# Nanobody substitutions against a Bacteroidaceae peptidase domain

The target was a peptidase S24/S26A/S26B/S26C domain-containing protein from Bacteroidaceae.

Target sequence: MKLILSGDELFPEIVRMLDEGHTVTLKTKGSSMRPFIVGGRDSVVLEAVHGEVRTGDVVLACIPGRGYILHRVYRQEGDACVLMGDGNLCATERCSRDAICGRVTQIIRQGRVVDCSSRRERLLARWWRHLLPLRRVLLKLMS

Starting nanobody, numbered sequentially along the chain: QVQLQESGGGLVQAGGSLRLSCAASGNPDDLYSAGWYRQAPGKEREFVAAILKDGSTRYADSVKGRFTISRDNAKNTVYLQMNSLKPEDTAVYYCASITSGYWGQGTQVTVSS

The predicted pose of the binder on its target:
């Protein structure tokens, strides 16, 4: 099961709303962003990305042949971004910066707001990225 | 699980008005961003209107000035006021929770000339 935010018919309008400067809140589905975002439990707040995309950002991207995904920027390679779901052990996606439609700024968890820009959340995301060799074990323990 | 129930469809003469309602059962957060889409026979489903968490609205060009989307958070309901209806507005109208990615079952609107 993959993280699916909404049906394909809704995303073009979501992207237009973001481009116009609105924020959009979406409930998440799927498990590819465990443990940071759990489908069915969590919602995300998206904003447009007007500046640079940074390593560690969680982004909405339109991937040719794949559709819309919500994954973390794992690293950047020139004009390209390498995206990886937090719950993935190996799989990544490569896209251009132009494919990135939005950035998650907040996670809404059972009515509580998790600020993705906070020092705590940035450090946790950084540590999770460095803990890739242990990720299989950590995800099992968190199940 | 979210269930969306549309109502208010029917047959109306050109130039007339209808008000569609979409009630969500379950979590009120499911209508933070909501919209209306429509599908005429033989056509793809198309965007009609949306209302965002902050109350901002968006409309398809074909309905601007005639349709108004609104939300009653206390009733967990989104409305579409349709004025100056044209035969071209004939379609099945679907409520969508943009937040949750769910669709209603649809309500038929038929505008006779």
């Amino acid at each position: 099961m993959k993280l699916i935010l909404s049906g394909d018919e809704l995303f073009p309008e979501i992207v237009r709303m973001l481009d116009e400067g609105h924020t959009v809140t979406l409930k998440t589905k799927g498990s590819s962003m465990r443990p940071f975002i759990v489908g069915g439990r969590d919602s995300v707040v998206l904003e447009a990305v007007h500046g640079e995309v940074r390593t560690g950002d969680v982004v909405l991207a339109c991937i040719p042949g794949r559709g819309y995904i919500l994954h973390r920027v794992y690293r950047q390679e020139g004009d390209a971004c390498v995206l990886m779901g937090d719950g993935n052990l190996c799989a990544t996606e490569r896209c251009s910066r132009d494919a990135i439609c939005g950035r998650v700024t907040q996670i809404i968890r059972q009515g509580r707001v998790v600020d993705c820009s906070s020092r705590r959340e940035r450090l946790l995301a950084r540590w999770w990225r460095h803990l890739l060799p242990l990720r299989r074990v950590l995800l099992k323990l968190m199940s | 699980q979210v269930q969306l129930q549309e109502s208010g469809g029917g047959l109306v003469q050109a130039g007339g008005s209808l008000r569609l309602s979409c009630a969500a059962s379950g979590n009120p957060d499911d209508l933070y961003s909501a919209g209306w889409y429509r599908q005429a026979p033989g056509k793809e489903r198309e965007f009609v209107a949306a209302i965002l968490k902050d109350g901002s609205t968006r409309y398809a060009d074909s309905v601007k000035g005639r349709f108004t989307i609104s939300r009653d958070n206390a009733k967990n309901t989104v409305y579409l006021q349709m004025n100056s209806l044209k035969p071209e507005d004939t379609a099945v109208y679907y409520c969508a929770s943009i937040t949750s990615g769910y669709w209603g079952q649809g309500t038929q609107v038929t505008v006779s000339s």

All structures and binding effects described here were predicted by computation, and none was measured.

## Ile98→Leu

With Ile98→Leu in the binder's CDR3, predicted affinity rose, and this design became the baseline. Isoleucine had rested against target Ile14, whereas leucine reached Met17 on the same helix. Binder Thr99 lost its hydrogen bond to the backbone of target Thr25. Moving the side chain's branch away from the backbone may have improved the hydrophobic fit enough to compensate.

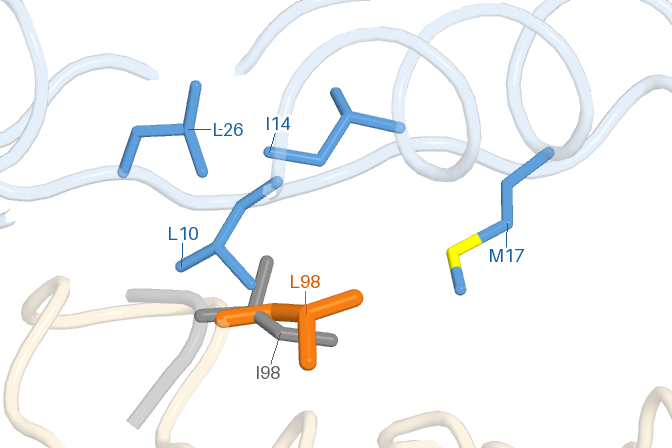
Ile98→Leu, with the old side chain in gray, the new one in orange, and target Leu10, Ile14, Met17 and Leu26 in blue. In every panel, a dashed line is a polar contact in that particular model; a bond that most other predictions lack is treated as absent in the text.

## Leu52→Ile

The CDR2 substitution Leu52→Ile came out ahead in the prediction and was kept. Both side chains lay against target Met17 and His22, but binder Asp54 now hydrogen-bonded to that histidine. Isoleucine's shape may have settled the loop more favorably.

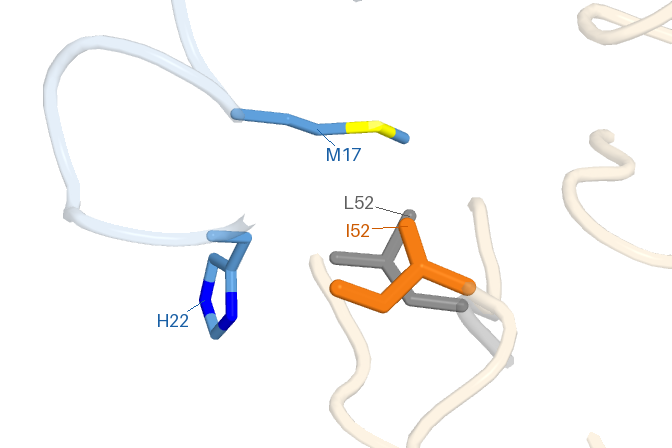
Leu52→Ile beside target Met17 and His22.

## Gly101→Asp

Predicted affinity fell sharply with Gly101→Asp in CDR3, and the baseline stood. Glycine had only grazed target Ser6, Gly7 and Leu10. The new design could not be placed reliably on the target, so its contacts offered no explanation.

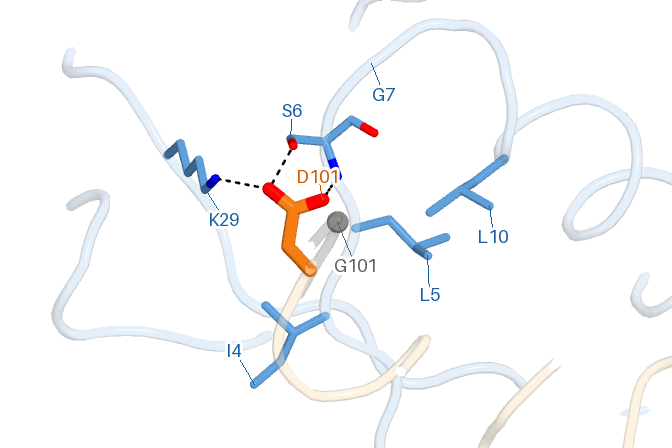
Gly101→Asp with target Ile4, Leu5, Ser6, Gly7, Leu10 and Lys29.

## Asn27→Ala/Ser100→Tyr

Asn27→Ala/Ser100→Tyr, in CDR1 and CDR3, ranked far lower and was discarded. Alanine lost asparagine's faint contact with target Lys27. Tyrosine, like serine, leaned on that lysine and hydrogen-bonded through its backbone to target Lys29.

The binder shifted, gaining contacts with the target's N-terminal residues but losing others, including the salt bridge from binder Asp30 to target Lys27 and the packing of binder Tyr37 against target Leu10. This design alone could not separate the two substitutions.

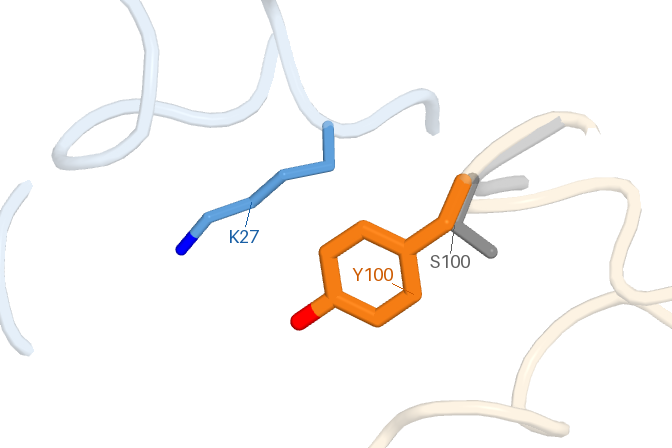
Ser100→Tyr beside target Lys27.

## Gly101→Glu

Gly101→Glu in CDR3 scored far below the baseline and was dropped. Where glycine had made only glancing contacts, glutamate pressed against target Leu10 and Lys29 and formed a salt bridge with the lysine. These gains did not explain the result. Perhaps this loop needed glycine's small size or backbone freedom.

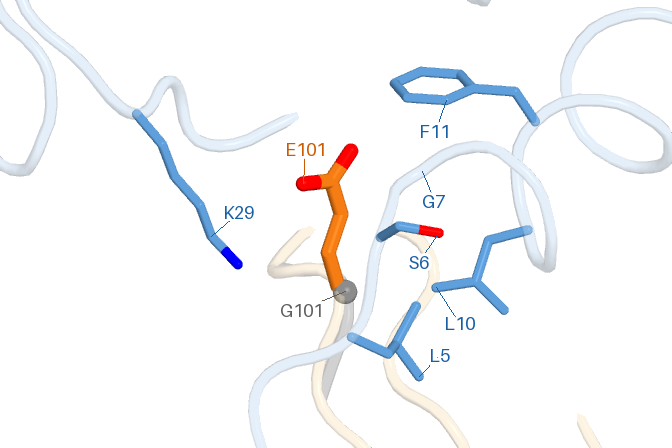
Gly101→Glu with target Leu5, Ser6, Gly7, Leu10, Phe11 and Lys29.

## Asn27→Ala

On its own, Asn27→Ala in CDR1 left predicted affinity about level and was not adopted. Either residue merely brushed target Lys27. Binder Asp29 gained a salt bridge to that lysine, while binder Asp54 lost its hydrogen bond to target His22. The neutral result pointed to Tyr100, alone or combined with alanine, as the earlier pair's liability.

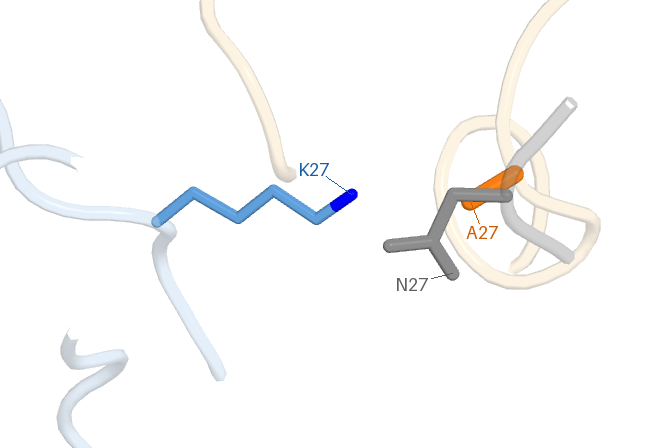
Binder Asn27→Ala beside target Lys27.

## Leu98→Thr

The design carrying Leu98→Thr in CDR3 came out far behind in the prediction, so leucine stayed. In the baseline, leucine touched target Ile14 and Met17, and its backbone hydrogen-bonded to target Ser6. Threonine gave no dependable binding arrangement. A shorter, more polar side chain probably suited this hydrophobic surface poorly.

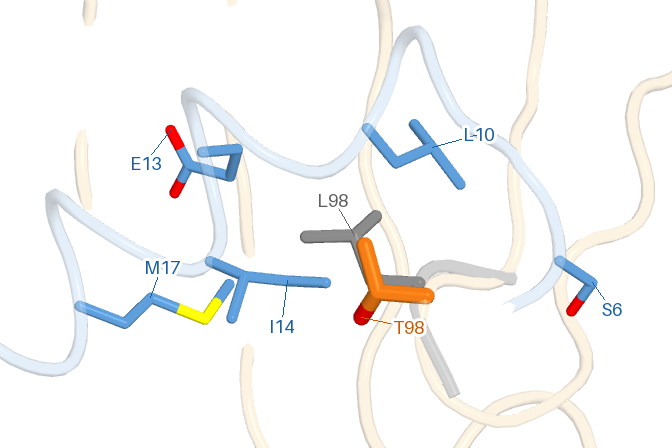
Leu98→Thr with target Ser6, Leu10, Glu13, Ile14 and Met17.

## Ser33→Phe/Gly101→Asp

Ser33→Phe/Gly101→Asp ranked higher, and both substitutions entered the baseline. In CDR1, serine had made no lasting contact, whereas phenylalanine covered target Ile14, Met17 and Val24. In CDR3, aspartate replaced glycine's light contacts by resting on target Ser6, hydrogen-bonding to the backbone of Gly7 and forming a salt bridge with Lys29.

Aspartate alone had been very unfavorable on the same baseline, so phenylalanine made the difference between those two designs, perhaps by anchoring the binder where aspartate could find partners. Whether aspartate itself added anything remained unknown.

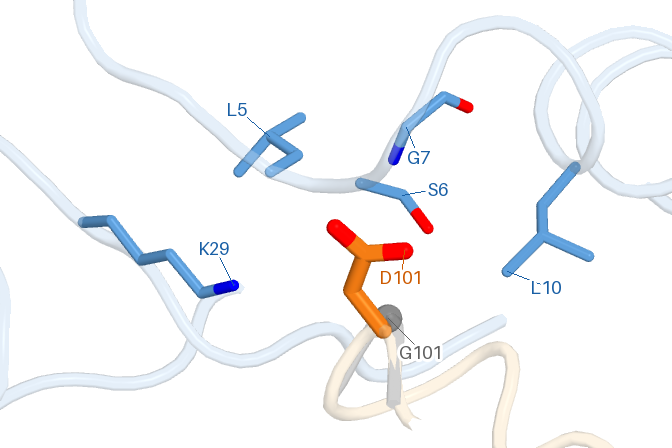
Gly101→Asp with target Leu5, Ser6, Gly7, Leu10 and Lys29.

## Leu98→Phe

Leu98→Phe in CDR3 scored about even with the baseline, which was retained. Phenylalanine preserved the backbone hydrogen bond to target Ser6 and the packing against Leu10 and Ile14, and also reached Glu13. The site apparently had room for a larger hydrophobic group without rewarding it.

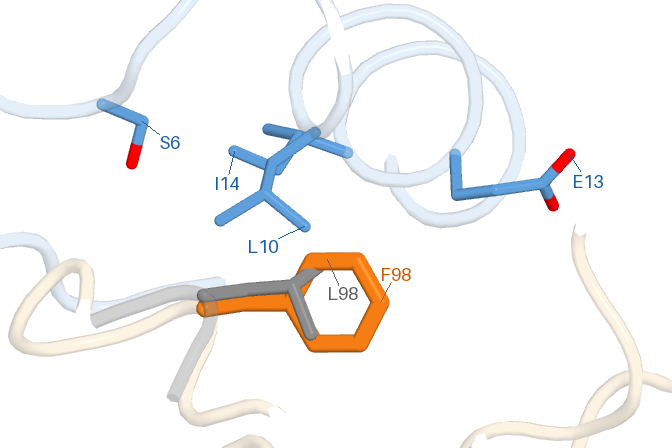
Leu98→Phe with target Ser6, Leu10, Glu13 and Ile14.

## Arg58→Tyr/Asp101→Asn

With Arg58→Tyr/Asp101→Asn, in CDR2 and CDR3, predicted affinity fell steeply, and neither was kept. Arginine had formed salt bridges with target Glu13 and Glu20, and aspartate with target Lys29. No trustworthy complex emerged for the new design. Removing those charges was a plausible cause, though each substitution's share was unresolved.

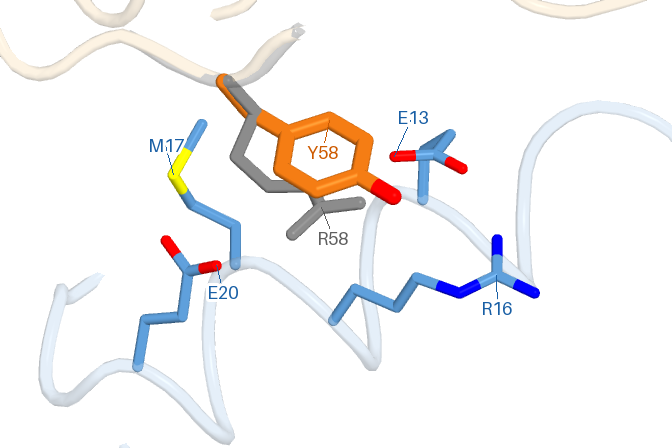
Arg58→Tyr, overlaid on the earlier design's pose, with target Glu13, Arg16, Met17 and Glu20.

## Phe33→Leu

Phe33→Leu in CDR1 ranked much lower and was set aside. The ring had spanned target Ile14, Met17 and Val24, but with leucine the binder's placement became uncertain. Hydrophobic character alone was evidently insufficient here.

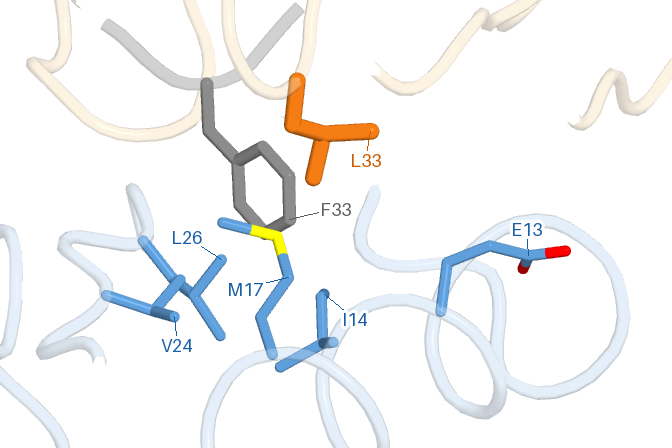
Phe33→Leu with target Glu13, Ile14, Met17, Val24 and Leu26.

## Ser56→Thr

Predicted affinity was essentially unchanged by Ser56→Thr in CDR2, and serine remained. Threonine still lay against target His22 but lacked serine's hydrogen bond to it, and binder Ile52 lost contact with the same histidine. These interactions seemed to contribute little.

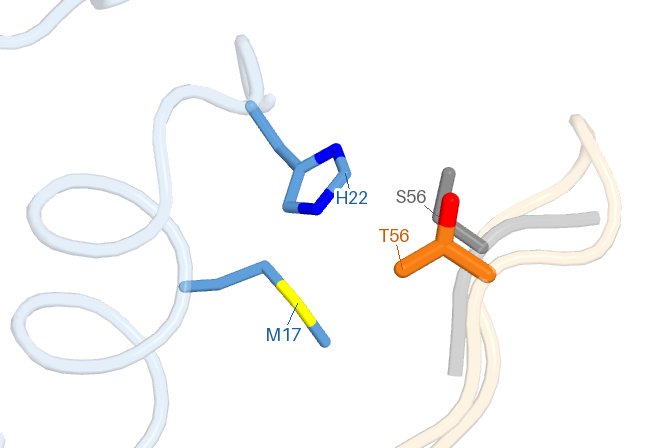
Ser56→Thr beside target Met17 and His22.

## Thr99→Pro/Ser100→Gly

The CDR3 pair Thr99→Pro/Ser100→Gly scored far below the baseline and was rejected. Threonine had hydrogen-bonded to the backbone of target Thr25 and paired backbone to backbone with Lys27. Proline, which has no amide hydrogen, simply rested against target Leu26 and Lys27. Serine had skimmed target Lys27 and Lys29, and glycine skimmed only the latter.

Binder Phe33 also left target Ile14 and Val24. Disrupted pairing along the target strand may have mattered, but so may glycine's added flexibility.

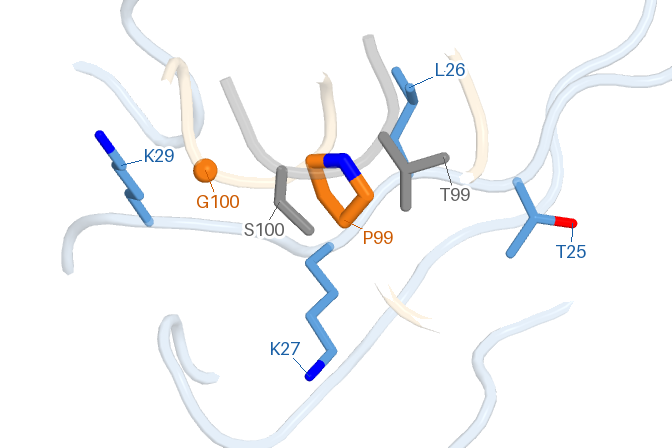
Thr99→Pro/Ser100→Gly with target Thr25, Leu26, Lys27 and Lys29.

## Leu98→Ile

The CDR3 reversion Leu98→Ile came out behind in the prediction and was not kept. Both residues touched target Leu10 and Ile14 and made a backbone hydrogen bond to Ser6, so the contacts did not distinguish them. Together with the threonine and phenylalanine results, this suggested that branching next to the backbone was unfavorable here.

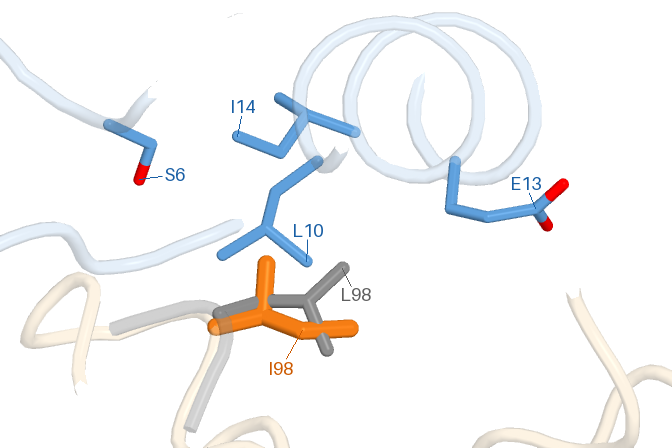
Leu98→Ile with target Ser6, Leu10, Glu13 and Ile14.

## Arg58→Asn/Ser97→Glu

Arg58→Asn/Ser97→Glu ranked lower, leaving the baseline in place. In CDR2, asparagine still touched target Arg16 but exchanged arginine's salt bridges to Glu13 and Glu20 for a hydrogen bond to Glu13. In CDR3, glutamate, like serine, hardly reached target Leu10. The lost charge pairing may have outweighed any relief of repulsion from target Arg16, although the new glutamate could also have contributed.

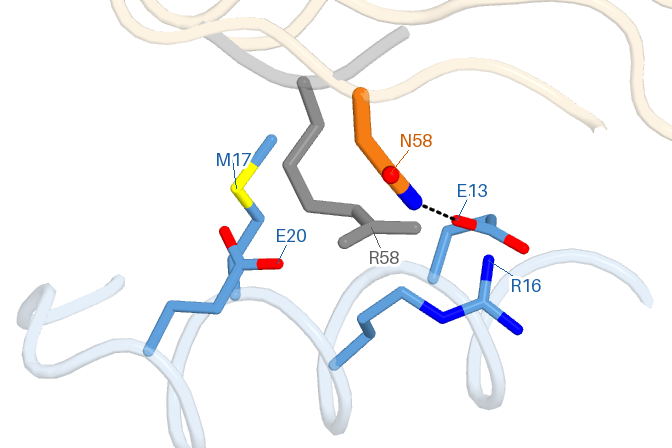
Arg58→Asn with target Glu13, Arg16, Met17 and Glu20.

## Phe33→Pro

Phe33→Pro in CDR1 scored above the baseline and replaced it. Proline retained the contact with target Ile14 but gave up Met17 and Val24, and the binder repositioned.

In the binder's framework, Tyr37 gained packing against target Leu5 and a hydrogen bond to the backbone of target Glu9, while Arg45 hydrogen-bonded to the backbone of target Ile4. Binder Arg45, Ile52 and Arg58 stopped packing against target Glu9, His22 and Glu20, respectively. Since leucine had fared so poorly, the benefit probably came from proline's constrained backbone and the new orientation rather than from smaller size alone.

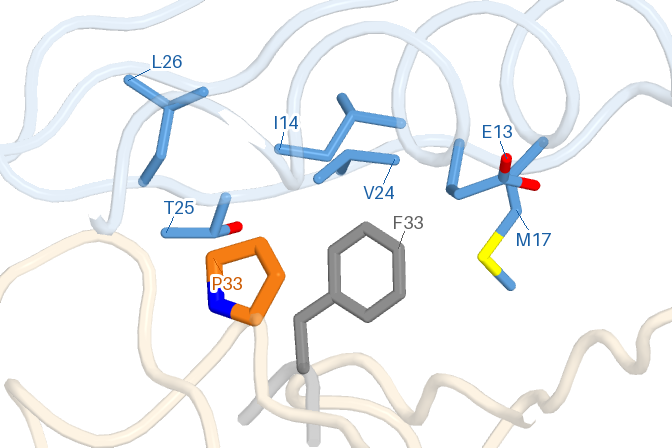
Phe33→Pro with target Glu13, Ile14, Met17, Val24, Thr25 and Leu26.

## Leu98→Asp

After Leu98→Asp in CDR3, predicted affinity fell heavily, and the substitution was discarded. Leucine had nestled among target Leu10, Phe11, Ile14 and Leu26. Aspartate kept only Leu26 of these, adding hydrogen bonds with target Lys27 and Lys29, while binder Tyr37 and Arg45 lost their hold on target Leu5. The new polar contacts apparently could not repay the lost hydrophobic packing.

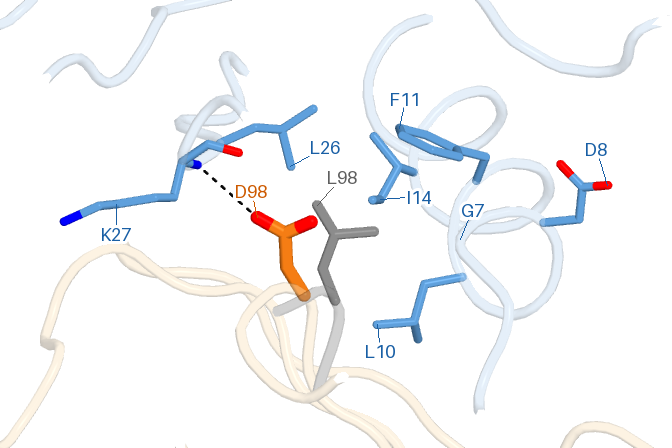
Leu98→Asp with target Gly7, Asp8, Leu10, Phe11, Ile14, Leu26 and Lys27.

## Ser33→Pro/Leu52→Ile/Ile98→Leu/Gly101→Asp

The best design overall carried Ser33→Pro/Leu52→Ile/Ile98→Leu/Gly101→Asp. It ranked far higher than the starting nanobody, and its interface was predicted with confidence.

Final sequence: QVQLQESGGGLVQAGGSLRLSCAASGNPDDLYPAGWYRQAPGKEREFVAAIIKDGSTRYADSVKGRFTISRDNAKNTVYLQMNSLKPEDTAVYYCASLTSDYWGQGTQVTVSS

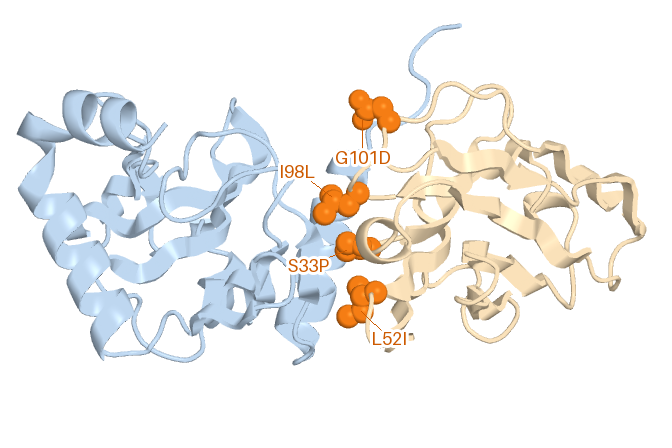
The whole final complex, with the target in pale blue, the binder in pale orange and side chains that differ from the start as orange spheres.

## What the predictions favored

The clearest preference was at binder position 98, facing the hydrophobic patch around target Leu10 and Ile14. The predictions favored a nonpolar side chain without branching next to the backbone: leucine, or phenylalanine in the setting where it was tried. Nearby, they preferred isoleucine to leucine at binder position 52, finally against target Met17 and Val24. At binder position 33, proline led phenylalanine, with leucine far behind.

Around this patch, the favored design matched charges, pairing binder Arg58 with target Glu13 and Glu20, binder Arg45 with target Glu9, and binder Asp30 with target Lys27. Binder Tyr37, Tyr102 and Trp103 held the target's N-terminal stretch. Of these binder residues, only Arg58 was varied, and never alone. Binder Asp101 hydrogen-bonded to the backbone of target Gly7, but was favored only in designs that also changed position 33.

The predictions argued against polar or charged residues at binder position 98, an acidic residue at 101 while 33 was still serine, and probably tyrosine at 100. They also disfavored Thr99→Pro/Ser100→Gly and both combinations that removed Arg58.